Client: Which surface of the target, a KTSC domain-containing protein from Sutterella, does this nanobody cover?

Target sequence: MKRIPIHRGGITSAGYDRTRRWLDVEFDTKRVLRAENVGSEIADRFLHSSAPHEYWKEEIEDVYTVREISAKESDEEKPAAKKSIDDLKRLFGDL

Starting nanobody: QVQLQESGGGLVQPGGSLRLSCAASGTIVSRRNMGWYRQAPGKERELVASIGRSGGINYAESVEGRFTISRDNVKNTLYLQMNSLKPEDTAMYYCRDNKKNSWGQGTQVTVSS

Structure prediction before any mutation:
Amino acid sequence: MKRIPIHRGGITSAGYDRTRRWLDVEFDTKRVLRAENVGSEIADRFLHSSAPHEYWKEEIEDVYTVREISAKESDEEKPAAKKSIDDLKRLFGDL
Amino acid sequence: QVQLQESGGGLVQPGGSLRLSCAASGTIVSRRNMGWYRQAPGKERELVASIGRSGGINYAESVEGRFTISRDNVKNTLYLQMNSLKPEDTAMYYCRDNKKNSWGQGTQVTVSS
């Protein structure tokens, strides 16, 4: 995914992948955090926030699964295979 | 002080449904980041579903499509609708106010033939 510049509140850049529902946030410390399963409405509110670090802390970090990723990992994003596996589990689950 | 009381657990057959409730006091459920967690014996508590104060919803992969988190502002209550239940869903289920790190006492869900 492509990140856009933020340069506010200790955040350098952020980006959203609508298909995978990933919100990636690069902090001024060079850490990149990925919040998973984020809806486009929440991601849009974050990306347009006048206080994005506060929005992250109040709305995102304790609602969504968040992990740190490497710069290489953010450039080498996997295709939608992970979602396809989840779709198969839903279709064939342990009924 | 935040107090959370879970209810609605029980014994159900595979494929069955249950609806869990979490009655809250000392907090307003619709204004808080809330979650449902579960713990099987000998395992760590794991996230099942969460709902943010602005309405964002997150599900664990193992329950997505089967479980639905919701809330009722009039009753100040958080819900978890559980459909298509499987034996692996057997656990104690807990409600949480995520920022306060406040937990209820839990309600047991057992899925067995």

Consultant: It covers a largely acidic patch. The target's helices present E41, E58, E59 and D62 alongside I42, R45, Y55 and V63, with N37, G39 and Y64 in loops and R21 on a strand. Every structure and binding effect here is a computational prediction, not a measurement. Numbering is sequential along each chain.

Client: Does G56D/N58F, in the binder's CDR2, help or hurt?

Consultant: It is predicted to hurt badly, so the start remains our reference, the best design so far. Binder N58 hydrogen-bonds to target N37 and the V63 backbone, while binder G56 grazes target I42, V63 and Y64. This candidate has no reliable pose, and either replacement could be responsible.

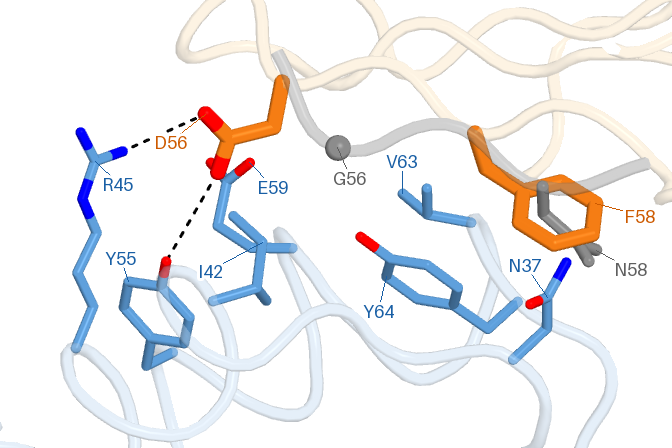
G56D/N58F near target N37, I42, V63 and Y64, with old side chains gray, new ones orange and target residues blue. These views use one predicted model apiece and draw its polar contacts as dashes; only those that persist from model to model count as bonds in the text.

Client: What's the binding verdict on R31K/N98Y?

Consultant: Favorable: stronger predicted binding, making this the reference. In CDR3, tyrosine gives up asparagine's hydrogen bond to the target's D62 backbone but lies against both D62 and V63, while binder K99 loses some contacts. Position 31 in CDR1 has no stable contact either way, so the ring is the likelier cause, though it isn't tested alone.

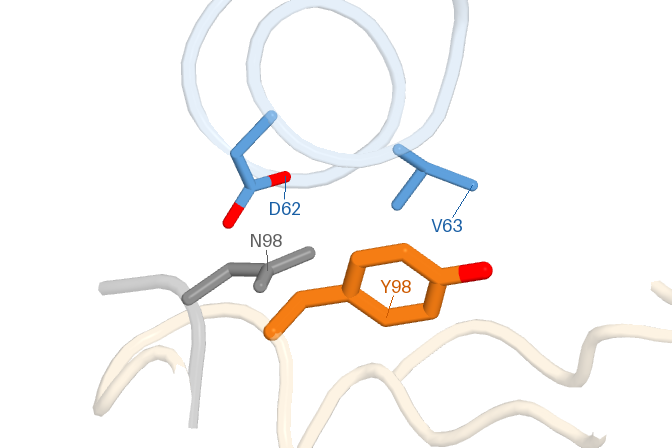
N98Y beside target D62 and V63.

Client: How is S54D expected to compare with the reference?

Consultant: Likely impaired. This CDR2 serine hydrogen-bonds to target E59 through both backbone and side chain. Aspartate gains a salt bridge to target R45, but loses those bonds and puts a negative charge beside E59, which probably outweighs the gain.

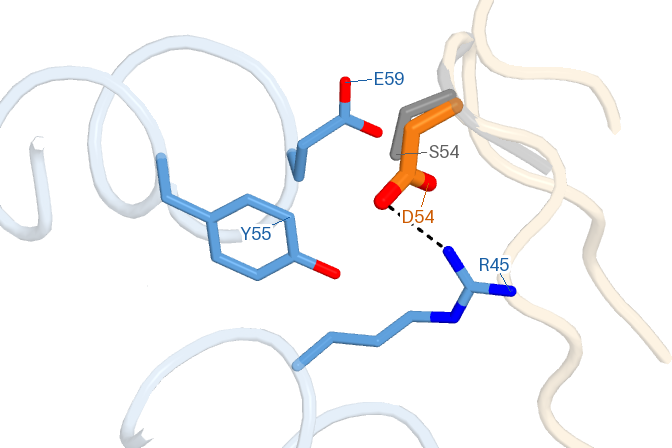
S54D with target R45, Y55 and E59.

Client: Does G52L/G55N help or hurt?

Consultant: It hurts predicted binding severely. In CDR2, G52 skims target E59, and G55 skims target E41 and R45. The candidate cannot be placed with confidence. The loop may need glycine's small size or backbone freedom at one or both positions.

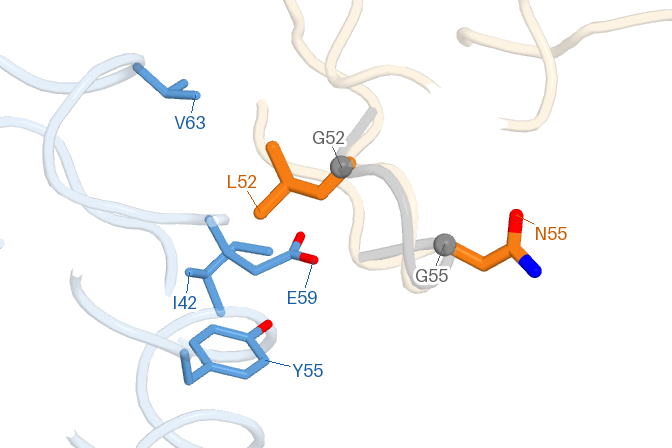
G52L/G55N near target I42, Y55, E59 and V63.

Client: What's the verdict on S54K?

Consultant: Unfavorable: much weaker modelled binding. Lysine rests against target E59 without serine's hydrogen bonds to it. A new backbone bond to target R45 and a salt bridge from binder R53 to E59 apparently cannot compensate. Complementary charge alone seems insufficient here.

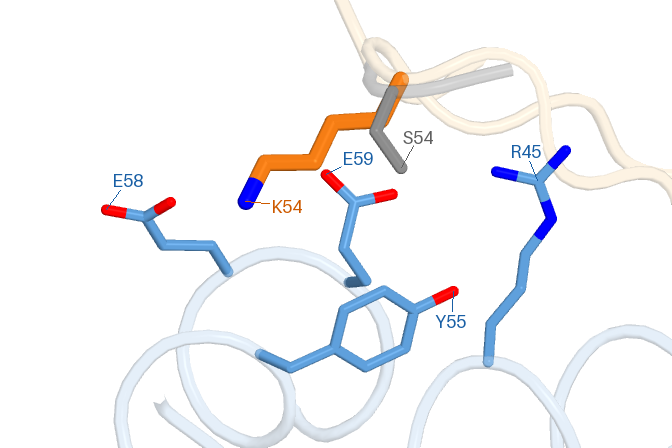
S54K among target R45, Y55, E58 and E59.

Client: What should I expect from G56V?

Consultant: Binding is likely to be greatly impaired, and no dependable pose emerges. The binder's glycine sits lightly against target E41, I42 and R45. This lone replacement suggests that the spot, or the loop's shape, cannot accommodate a branched side chain.

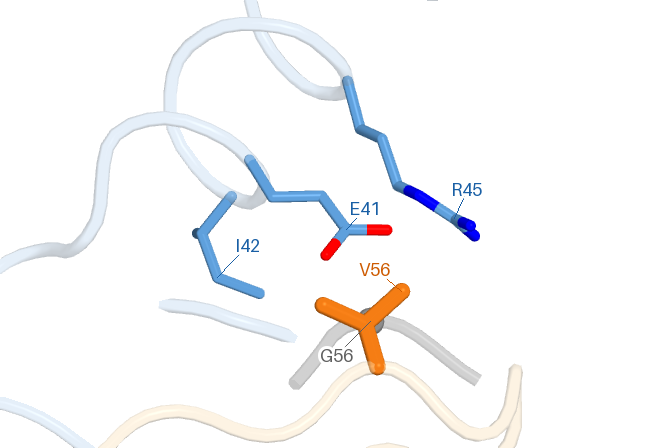
G56V beside target E41, I42 and R45.

Client: Does N58R help or hurt?

Consultant: It hurts heavily in the prediction. In the reference, binder N58 hydrogen-bonds to the target backbone at N37 and G39 and nestles against I42 and Y64. Arginine leaves the pose uncertain, perhaps because it is too long to reproduce the compact amide's bonds.

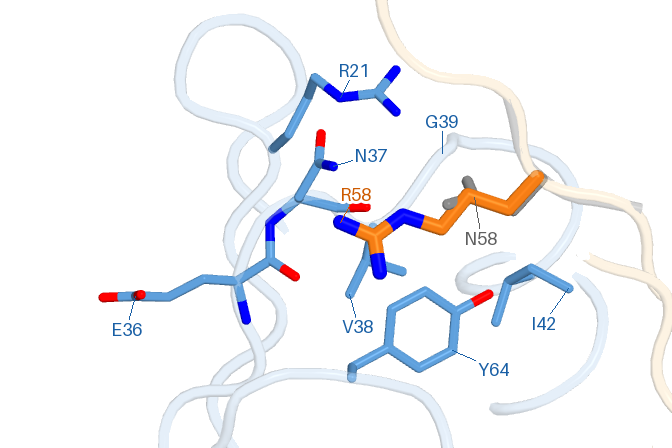
N58R laid onto the earlier design's pose, near target N37, G39, I42 and Y64.

Client: What's the binding verdict on I57K?

Consultant: Favorable: stronger computed binding, and this becomes the reference. The CDR2 isoleucine only brushes target E41 and I42, whereas lysine bonds to E41 through its backbone. Its positive charge may also suit the acidic surroundings, although no salt bridge appears.

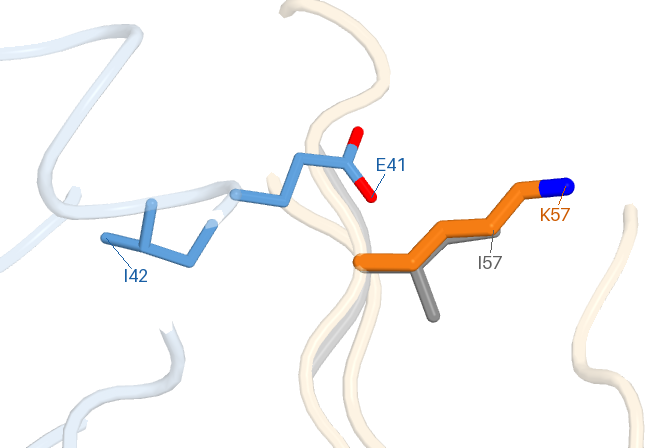
I57K next to target E41 and I42.

Client: How should G55P/Y59F compare with the reference?

Consultant: Likely much impaired. Both CDR2 positions keep their contacts: 55 grazes target E41 and R45, and the backbone of 59 bonds to target R21. Binder R53 stops resting on target E59, but that hardly explains so large a drop. Proline may constrain the loop unfavorably.

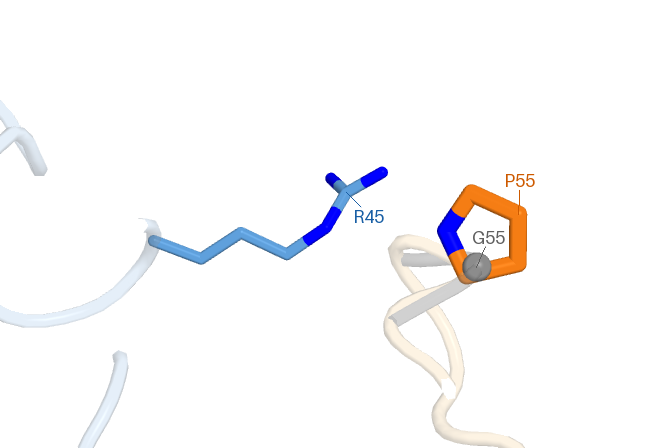
G55P beside target R45.

Client: Does N33W/R53Y help or hurt?

Consultant: It is expected to hurt greatly. N33 in CDR1 hydrogen-bonds to target D62 and the E58 backbone, and R53 in CDR2 forms a salt bridge with target E58. With two aromatics there is no trustworthy pose; added bulk, lost charge or both could be why.

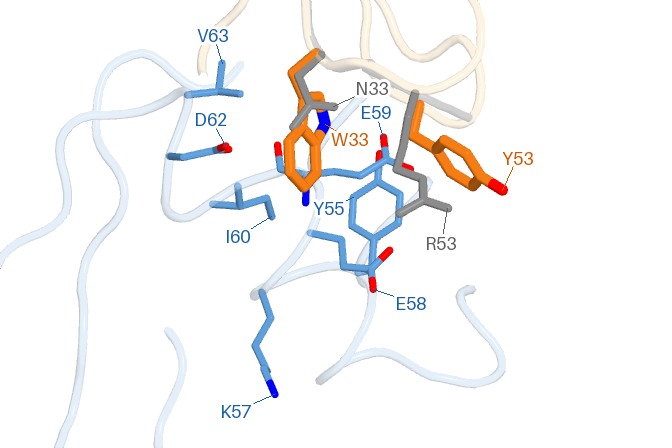
N33W/R53Y laid onto the earlier design's pose, near target E58, E59, D62 and V63.

Client: And the verdict on N33Y/R53K?

Consultant: Unfavorable: far weaker predicted binding, again without a reliable pose. Keeping a positive charge at binder position 53 does not rescue it. That casts suspicion on a ring displacing N33's bonds to target E58 and D62, without proving it.

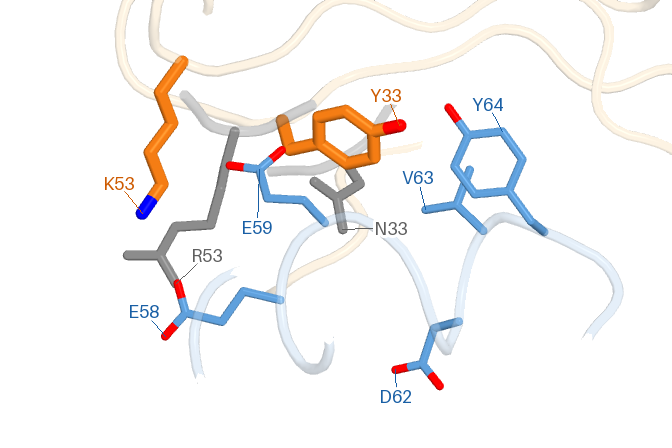
N33Y/R53K near target E58, E59, D62 and V63.

Client: What is the expected outcome of S54W/Y59D?

Consultant: Likely impaired, by a wide margin. Tryptophan spreads across target E54, Y55, E58 and E59 but forfeits serine's hydrogen bonds to E59. Binder position 59 keeps its backbone bond to target R21, while the binder's framework E64 loses its salt bridge to that arginine. Either loss could matter.

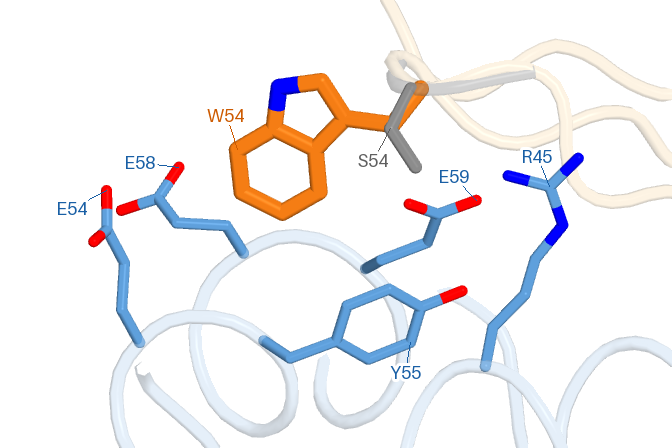
S54W among target R45, E54, Y55, E58 and E59.

Client: Does V29F/K100A help or hurt?

Consultant: It helps predicted binding, and both replacements join the reference. Neither position 29 in CDR1 nor 100 in CDR3 holds a lasting contact with the target, before or after, so the contacts don't explain the gain.

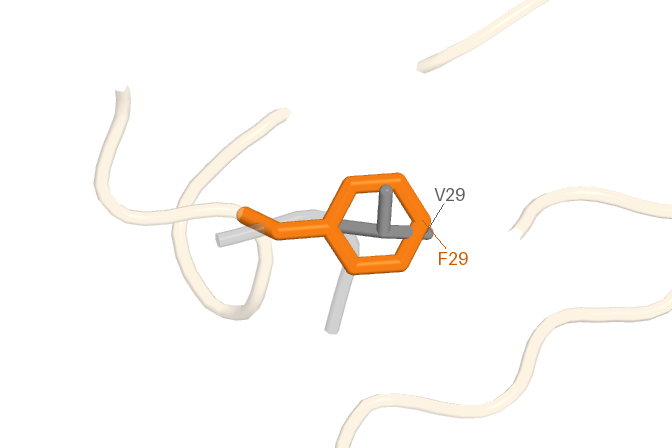
V29F, with no target residue close enough to draw.

Client: What's the verdict on R53T/K57G?

Consultant: Unfavorable: weaker modelled binding. Threonine hydrogen-bonds to target E59 where arginine leans on it, and glycine preserves the backbone bond to target E41. Removing two positive charges from a loop facing acidic residues may cost more than the new bonds return.

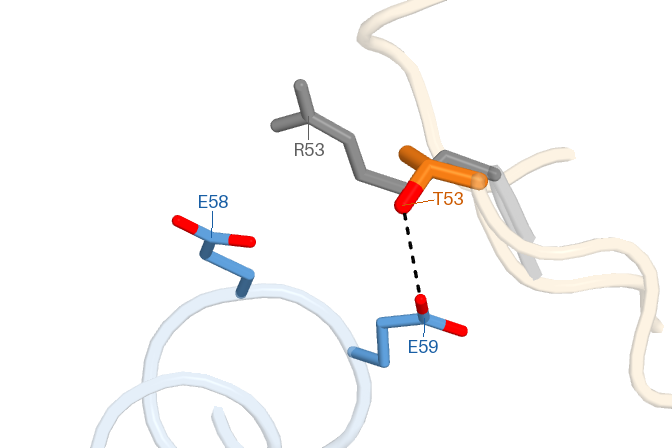
R53T beside target E58 and E59.

Client: How is K99Y expected to fare?

Consultant: Likely comparable to the reference, which stays. Lysine and tyrosine alike make only glancing contact with target D62, so this CDR3 side chain appears to contribute little in the current design.

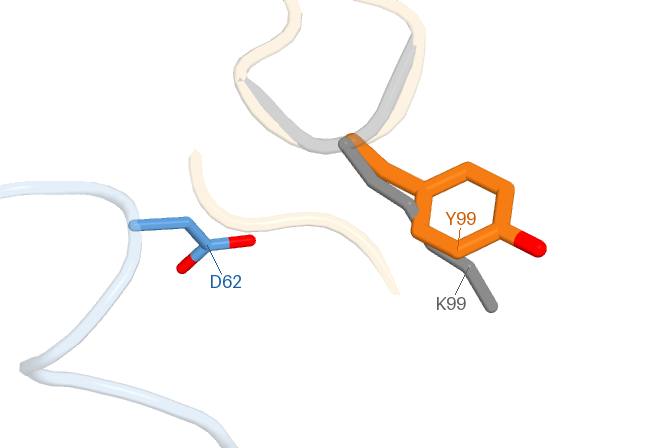
K99Y near target D62.

Client: Does S54I help or hurt?

Consultant: It hurts computed binding sharply. Isoleucine lies against target Y55 and E59, but serine's hydrogen bonds to E59 vanish, even as binder R53 gains a backbone bond there. Every replacement at 54 shares that loss, suggesting that the small hydroxyl side chain is what fits.

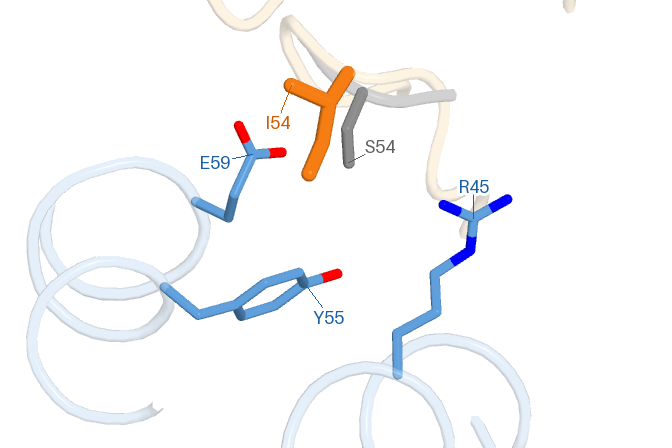
S54I with target R45, Y55 and E59.

Client: What's the binding verdict on K57E/Y98R?

Consultant: Unfavorable: much weaker predicted binding. Glutamate loses the backbone bond to target E41, possibly through repulsion, and arginine bonds to the target's D62 backbone but abandons V63. The pose shifts: binder S50 engages target V63, while binder N58 loses its bonds to target N37 and G39. The two replacements' effects cannot be separated.

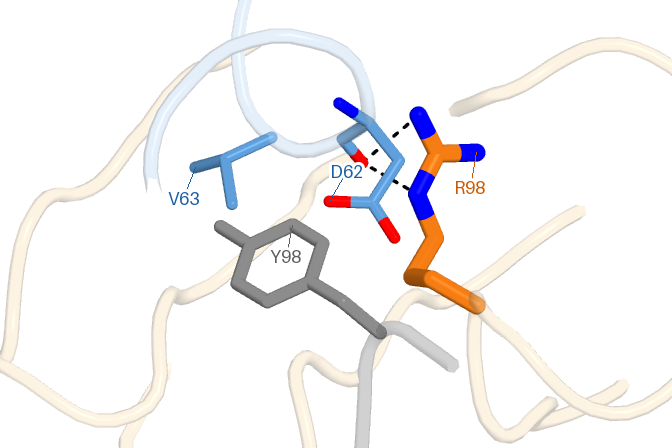
Y98R beside target D62 and V63.

Client: What should I expect from S50V/G55K?

Consultant: Likely impaired binding. In CDR2, valine settles against target V63, which serine only skims, while lysine stays as marginal to target E41 and R45 as glycine. The contacts offer no clear cause, though every candidate that replaces binder G55 fares worse.

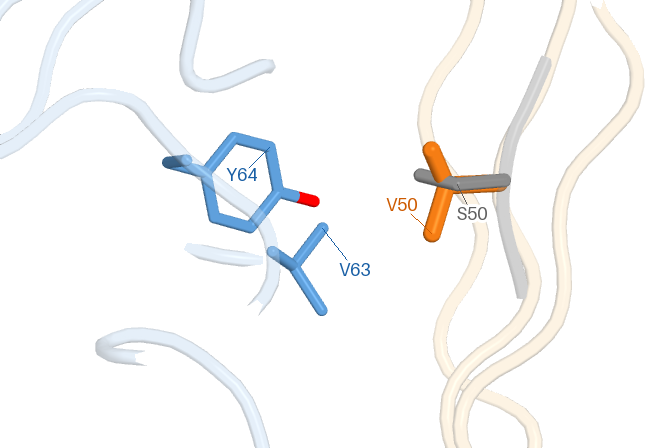
S50V near target V63 and Y64.

Client: Does S50N help or hurt?

Consultant: Neither, by prediction, so the reference stands. Asparagine turns serine's light contact into packing against target V63 and a hydrogen bond to Y64, and binder N58 gains a bond to target R21. The cost of stripping water from polar groups may offset these additions.

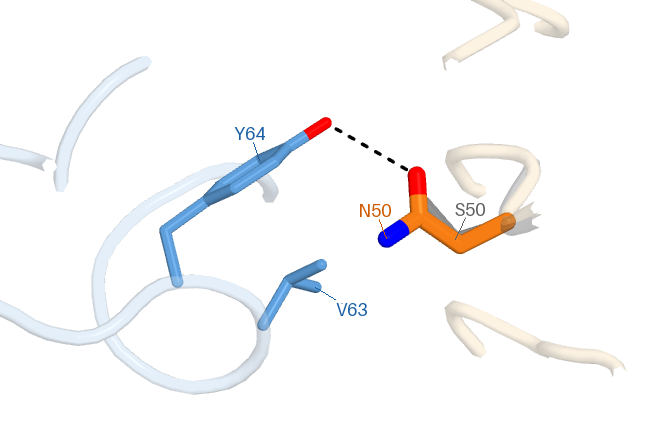
S50N near target V63 and Y64.

Client: Which design comes out best overall?

Consultant: The one carrying V29F/R31K/I57K/N98Y/K100A, predicted to bind far better than the start, with a confidently modelled interface.

Its sequence: QVQLQESGGGLVQPGGSLRLSCAASGTIFSKRNMGWYRQAPGKERELVASIGRSGGKNYAESVEGRFTISRDNVKNTLYLQMNSLKPEDTAMYYCRDYKANSWGQGTQVTVSS

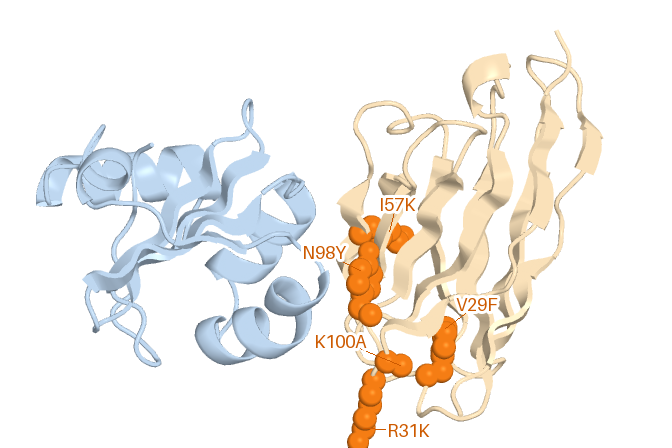
The final complex, with the target pale blue, the binder pale orange and side chains that differ from the start as orange spheres.

Client: So what does this target want from a binder?

Consultant: The predictions favor compact polar side chains at the binder's hydrogen-bonding positions: N33 for target D62 and the E58 backbone, S54 for target E59, and N58 for the target backbone at N37 and G39. They favor lysine at 57, whose backbone meets target E41, and probably tyrosine at 98 over target D62 and V63, with arginine at 53 against target E59. The binder's Y59 backbone and framework E61 hold target R21.

They argue for keeping the binder's CDR2 glycines, most clearly G56, with G52 and G55 judged only in paired replacements. They disfavor larger side chains at 54 and 58, and probably rings at 33 and added acids in CDR2. On this surface, extra contact or positive charge is not expected to repay the loss of a well-placed hydrogen bond at those polar positions.